Interviewer: The target is a Staphylococcus spore coat protein, possibly just one domain of it: MLLKPCMQVLRYYPTEKITEYELLTAYNPVFINRKIQTIEEQIECMYSLNTSHMTCDDVMGVVTTSYPLEKLVCWIVEKKDELDRYKKQSNKRLNLVKKLIKHYPSHEQKAIIQYMQSNGSYKPHKMIEKLQKDLYQVHHKNRSQRREKHIQANKVIYNDYIETKRESLQNEREVLAI

The starting design is a 63-residue minibinder: MSEEEREALEEALQQADDYVFMQKHYPGKIPDDGSLEAIGRYYGIRDPADFARRFRELQRRRQ

The predicted pose of the binder on its target:
């Protein structure tokens, strides 16, 4: 049960490269910056709604809106946390691409930048396929290493559990042997 | 749920969220390999169709 492969799920579909979708979303600074800006605007809007409820201190209005204020505060906190995680993850992904393409010739680096800025409308096919394959190799290596570490850790935990269970059963036999 | 499974699911959920954002802001520019089911398959989700269905349900609840 503990060793069952929960993610045969790491079932590899027949591609040797990351998807163009992932390249244009997770690794595209234009998409990332647009999404950050949109979330920041949503947070600003939520603050404006909250401020309006506080500044409209009408005896009838403020007291009768039992729903929005507490939920607005919760949404603001959740959205800020979500944005912070997205920024951290996106920065790691962008740094990975920068580190990877530094080994490419300068004209190839410029072509990748144009591809990202055009959101895929300008697509130098050979270059983009090379990038997709190279990023896939990094992903595959990292996932394989994490999976091996988790399997080894689970094996140690399972062995410890089995030894503890064996000791418990032996102690029960000794007590009952009276 | 293992930590590896949790990490894969969280990555898939983020990519699914990006898919919704891309539909809204870049309609008609989603590459052919972009779909909720394809995202589930790429990140190793056991049942990609169920992942897509559950994600659509989550989006509906947030509205």

Where do they meet?

Designer: The binder's first helix lies across a largely helical site, covering the target's Tyr21, Thr25 and Phe31 and reaching its Lys35, Arg93, Arg143 and Arg146. A loop and the second helix meet the stretch around the target's Glu20 and Glu22. Every structure and outcome here is computed, not measured.

Interviewer: Do Met22 to Tyr and Tyr26 to Phe leave binding better or worse than at the start?

Designer: Better, by prediction, making this the running best. Binder residue 22 keeps the target's Phe31, trades Tyr21 for Thr25 and gains a hydrogen bond to Asn119. Residue 26, without its hydroxyl, extends from the target's Phe31 to Val30, Arg34 and Asn119. Broader packing may help, though neither replacement is isolated.

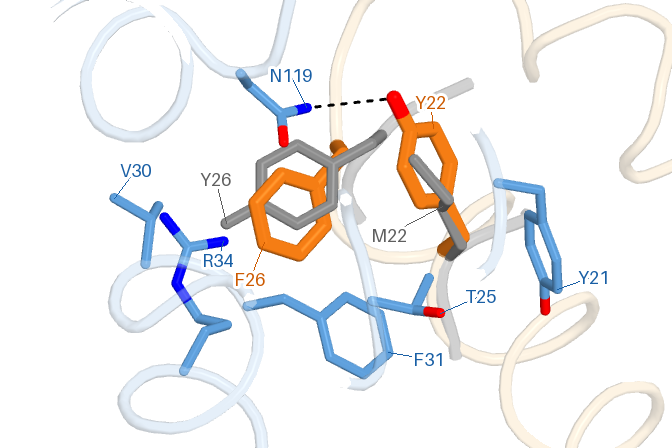
Tyr26 to Phe and Met22 to Tyr near target Tyr21, Phe31 and Asn119, with old side chains gray, new ones orange and target residues blue. Here and below, any dashes link polar atoms that lie close in one sampled model; the text goes by what most predictions agree on, which may be fewer bonds.

Interviewer: Do Ala8 to Asp and Gly34 to Ala favour or disfavour binding?

Designer: They are predicted to disfavour it, so neither is kept. Asp8 forms new salt bridges with the target's Arg143 and Arg146, and Ala34 rests on its Tyr21. But the pose shifts, bringing the binder's Asp17 near the target's like-charged Glu82, which may offset those gains.

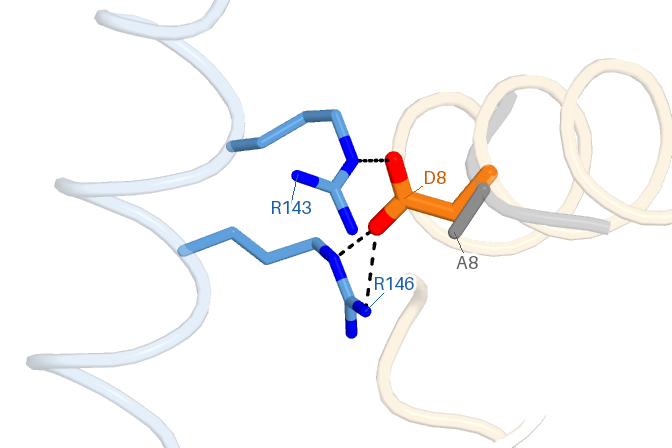
Ala8 to Asp near target Arg143 and Arg146, with the old binder laid onto the new pose.

Interviewer: Is Asp18 to Thr with Gly34 to Ala a neutral change?

Designer: No, it is predicted to be beneficial, and becomes the running best. Asp18 had a salt bridge with the target's Lys35; Thr18 hydrogen-bonds to it instead and packs against Thr25 as well as Phe31. Threonine's methyl group plausibly suits this partly nonpolar spot. Ala34 again meets the target's Tyr21, which glycine only grazed.

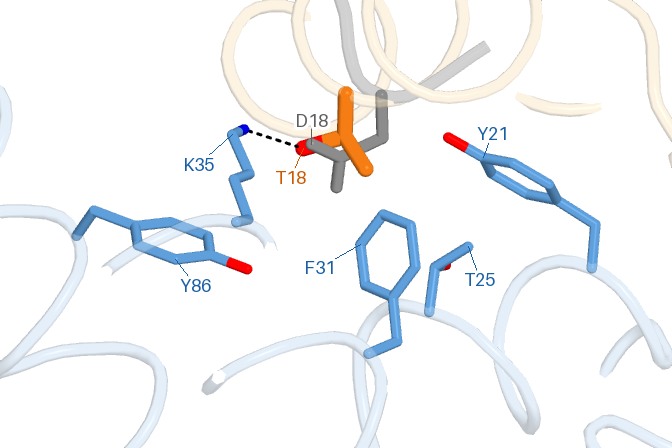
Asp18 to Thr near target Thr25, Phe31 and Lys35.

Interviewer: Do Gln15 to Glu and Phe51 to Val make a weaker binder?

Designer: Yes, far weaker in the prediction, with no reliable placement on the target. The binder's Gln15 hydrogen-bonded to the target's Glu22 and Thr25; glutamate would set one negative charge beside another. Phe51, in the third helix, had no lasting target contact, but shrinking it could disturb the fold.

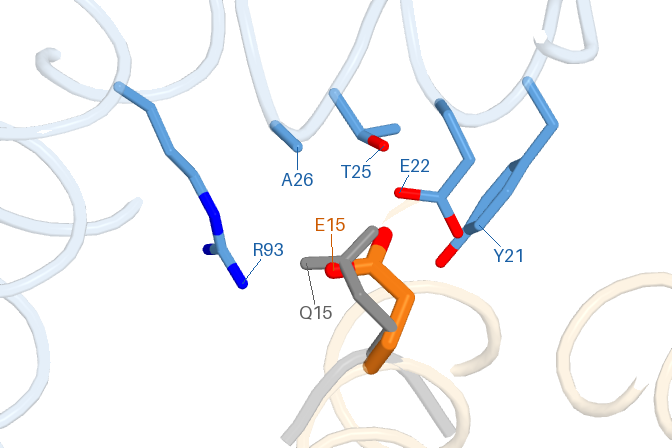
Gln15 to Glu near target Glu22 and Thr25, with the variant laid onto the earlier design's pose.

Interviewer: True or false: Arg46 to Gln and Arg54 to Glu would cost some binding.

Designer: True, the predicted loss is large. In a binder loop, Arg46 lay against the target's Gln8, while glutamine only skims Pro5 and Cys6. Residue 54 stays clear of the target either way. These small contact changes hardly explain the drop; the more negative overall charge might contribute.

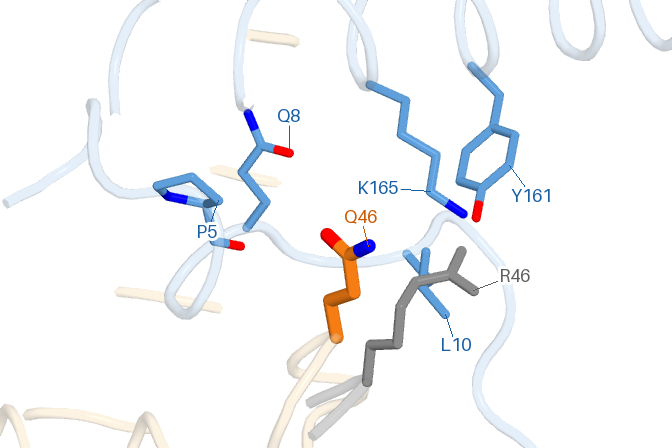
Arg46 to Gln near target Pro5, Gln8 and Leu10.

Interviewer: With Thr18 to Asp and Ile45 to Arg, is binding better or worse than the running best?

Designer: Much worse, as modelled. Asp18 restores the salt bridge to the target's Lys35 but loses the packing on Thr25. The pose moves, and the binder's Gln14 and Gln15 lose hydrogen bonds. That fits a preference for threonine, although Arg45, with no steady target contact, could also be responsible.

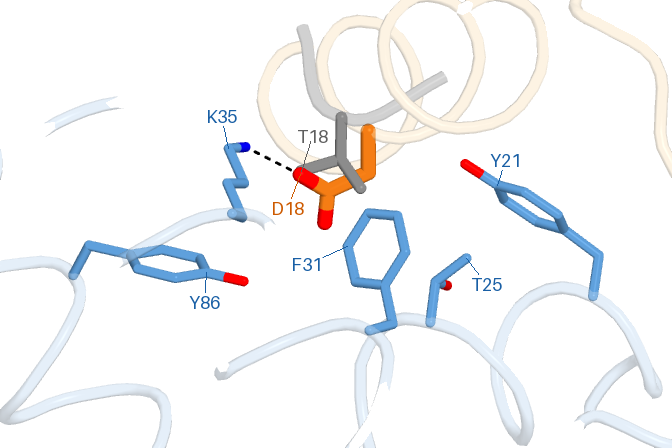
Thr18 to Asp near target Thr25, Phe31 and Lys35.

Interviewer: Comment on whether Tyr19 to Leu and Asp33 to Asn favour binding.

Designer: They strongly disfavour it in the prediction. Leu19 retains tyrosine's contacts with the target's Tyr21. Asp33, however, sat against the target's Thr19 and Glu20 and hydrogen-bonded to the backbone of Glu20 and Tyr21, and Asn33 holds none of this. A carboxylate accepts backbone hydrogen bonds well, so its loss is the likelier cause.

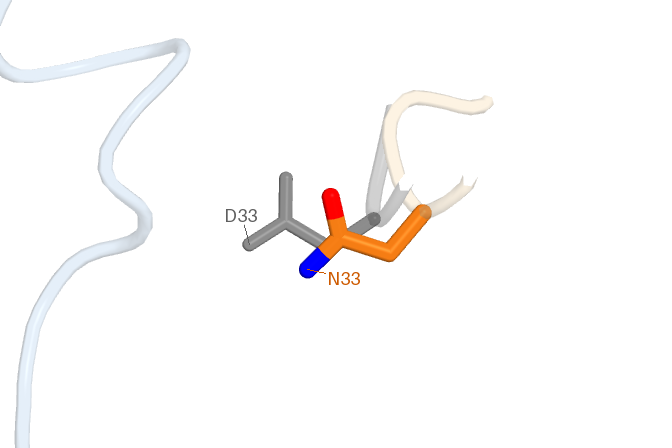
Asp33 to Asn, with the old binder laid onto the new pose and no target residue close enough to draw.

Interviewer: Are Ser2 to Gly and Phe21 to Met neutral for binding?

Designer: No, they are expected to be very detrimental. Gly2 gives up serine's contact with the target's His150, and the pose shifts. Met21 reaches the same target residues as phenylalanine, Phe31, Lys35 and Thr38, so the contacts explain little. A flexible chain may fill that space less well than a ring.

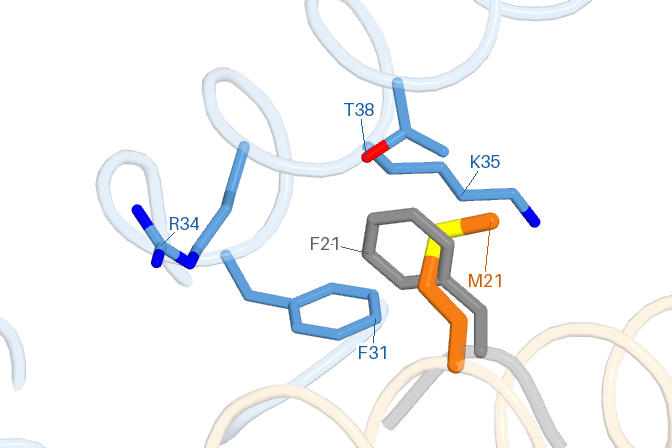
Phe21 to Met near target Phe31, Lys35 and Thr38.

Interviewer: Do Glu4 to Tyr and Gln14 to Asp weaken binding?

Designer: Yes, the computed binding is far weaker. Residue 4 leaves the target's Arg147 for His150. Gln14 packed against the target's Tyr86 and Gln89 and hydrogen-bonded to Arg93, whereas Asp14 merely brushes Gln89, probably because it is too short.

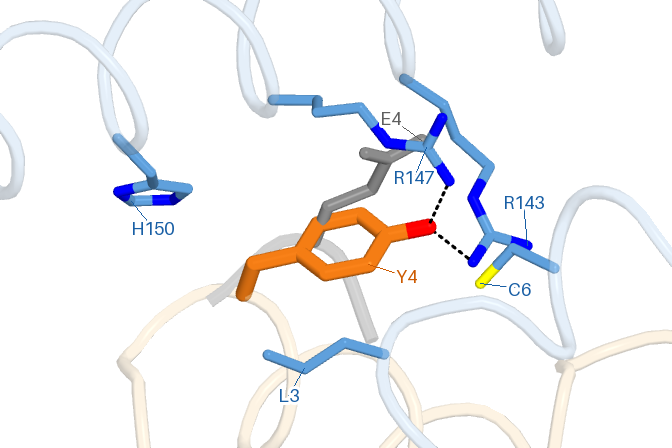
Glu4 to Tyr near target Arg147 and His150.

Interviewer: True or false: Gln14 to Glu with Arg46 to Ala sacrifices some binding.

Designer: True, a great deal by prediction. Glu14 forms a salt bridge with the target's Arg93 but no longer packs on Tyr86 or Gln89, and the binder's Gln15 loses hydrogen bonds to Glu22 and Thr25. Ala46 also drops the contact with the target's Gln8. The new charge pair seems insufficient compensation.

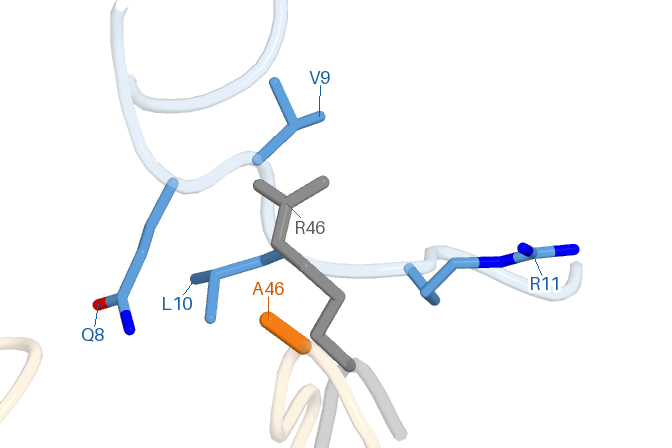
Arg46 to Ala near target Gln8, Val9 and Arg11.

Interviewer: Tell me whether Glu4 to Lys and Ala34 to Leu leave binding better or worse.

Designer: The prediction is far worse, and gives no dependable pose. Lysine would bring positive charge to the target's Arg147, where Glu4 sat, and leucine may be too bulky where Ala34 met the target's Tyr21. Either could be the cause.

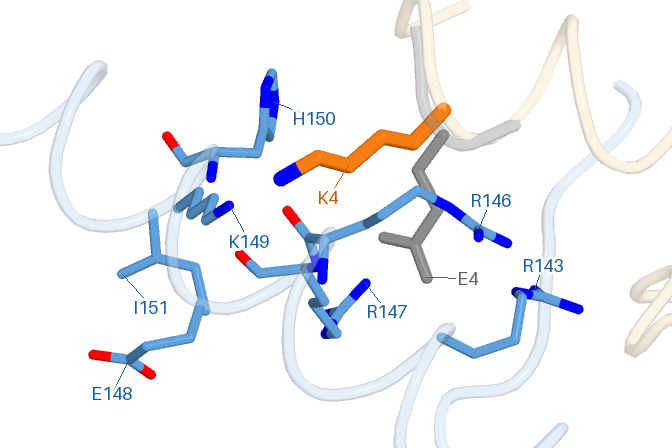
Glu4 to Lys near target Arg146, Arg147 and His150, with the variant laid onto the earlier design's pose.

Interviewer: Which way do Gln15 to Lys and Tyr22 to Phe move binding?

Designer: They are predicted to disfavour it heavily, leaving the binder's position uncertain. Lysine might seem suited to the target's Glu22, but cannot both donate and accept hydrogen bonds as glutamine's amide does. Phe22 removes the hydroxyl from a ring that lay on the target's Thr25 and Phe31. Their effects cannot be separated.

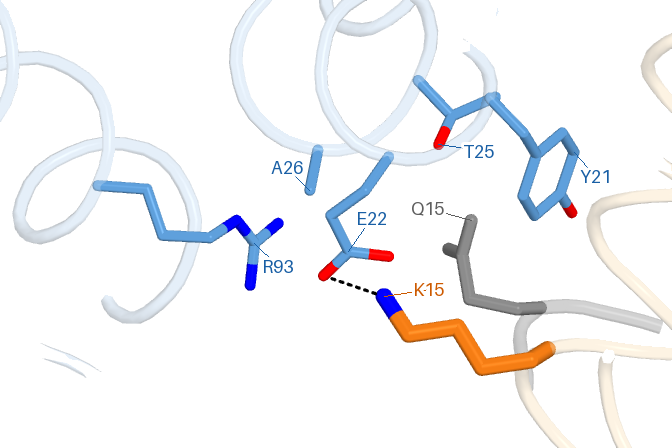
Gln15 to Lys near target Tyr21, Glu22 and Thr25.

Interviewer: Is Gln14 to Ala with Arg41 to Lys a neutral change?

Designer: No, the modelled effect is strongly detrimental. Ala14 loses glutamine's contacts with the target's Tyr86, Gln89 and Arg93. Residue 41 only swaps a glancing touch on the target's Tyr13 for one on Tyr12, so position 14 is the more plausible source.

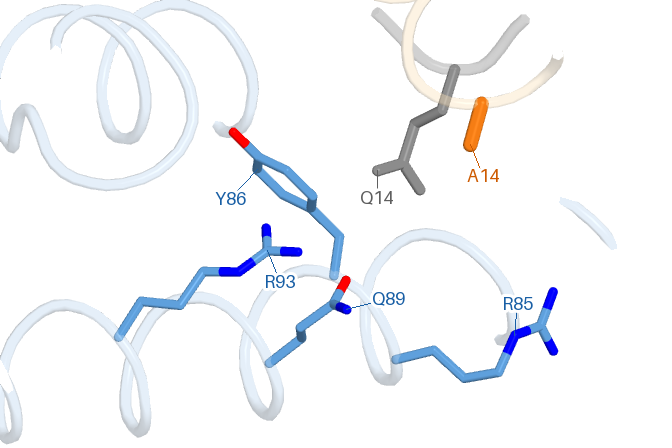
Gln14 to Ala near target Tyr86, Gln89 and Arg93.

Interviewer: Do Gln15 to Glu and Arg46 to His make this a weaker binder?

Designer: Yes, much weaker by prediction, with no convincing pose. Seeing this with a different partner strengthens the suspicion that Glu15 is poorly tolerated beside the target's Glu22. Still, His46 replaces the arginine that met the target's Gln8, and the earlier candidates changing it also fared badly.

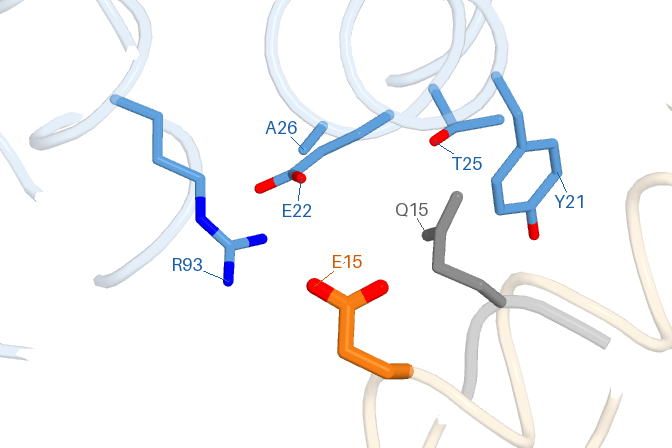
Gln15 to Glu near target Glu22, Thr25 and Ala26.

Interviewer: True or false: Tyr22 to Met and Gly40 to Ala would cost binding.

Designer: False; this candidate gains predicted binding and becomes the running best. Met22, the original residue, keeps the target's Thr25 and Phe31 and adds Tyr21. Ala40 makes no steady target contact but may stabilise the second helix, as alanine often does in place of glycine. The reversal hints that Phe26 drove the first candidate's gain, without proving it.

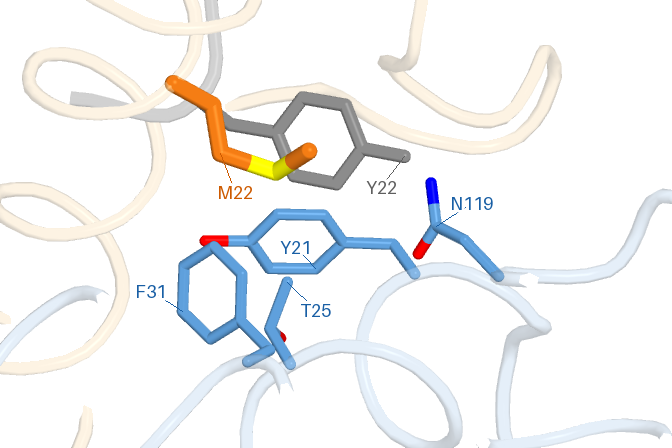
Tyr22 to Met near target Tyr21, Thr25 and Phe31.

Interviewer: Do Gln15 to Ile and Phe26 to Asp leave binding better or worse than the running best?

Designer: Far worse in the prediction, which finds no trustworthy pose. Isoleucine cannot make glutamine's side-chain hydrogen bonds to the target's Glu22 and Thr25, and aspartate puts a charge where Phe26 rested against the target's Phe31. Both plausibly hurt.

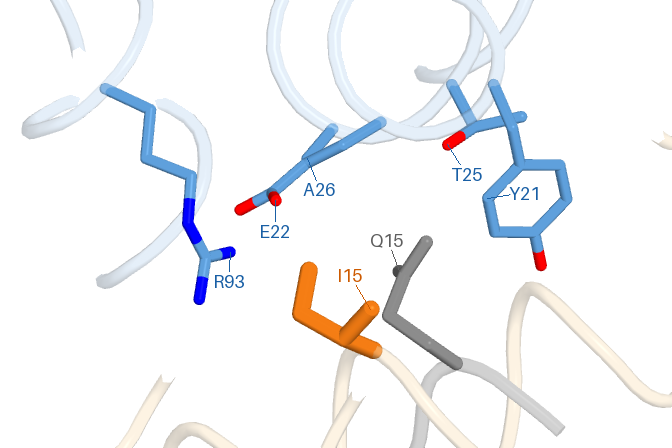
Gln15 to Ile near target Glu22, Thr25 and Ala26.

Interviewer: Which design is best overall?

Designer: The one carrying Asp18 to Thr, Tyr26 to Phe, Gly34 to Ala and Gly40 to Ala. Its predicted binding is far better than the start's, with a confidently modelled interface.

Its sequence is: MSEEEREALEEALQQADTYVFMQKHFPGKIPDDASLEAIARYYGIRDPADFARRFRELQRRRQ

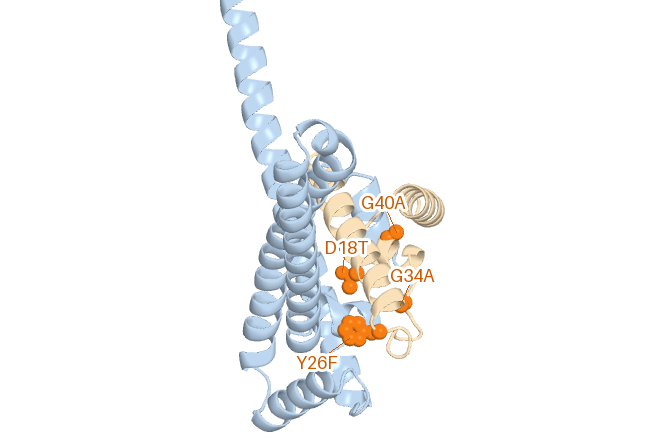
The whole final complex, with the target pale blue, the binder pale orange and side chains differing from the start as orange spheres.

Interviewer: What does this target want from a binder?

Designer: The predictions favour close packing around the target's Tyr21, Thr25 and Phe31, supplied by the binder's Thr18, Tyr19, Phe21, Met22, Phe26 and a small Ala34. They favour glutamine at binder position 14, reaching the target's Arg93, glutamine at 15, bonding to Glu22 and Thr25, and aspartate at 33 against the target backbone. The best design also keeps Glu4, Glu7 and Glu11 facing the target's arginines, and Tyr42 and Tyr43 against its Glu22 and His139.

Replacements always came in pairs, so individual preferences remain inferences. Even so, the predictions argue against changing either glutamine, Asp33 or Arg46, against positive charge at 4, bulk at 34 or an acid at 26, and against gaining a salt bridge at the expense of packing.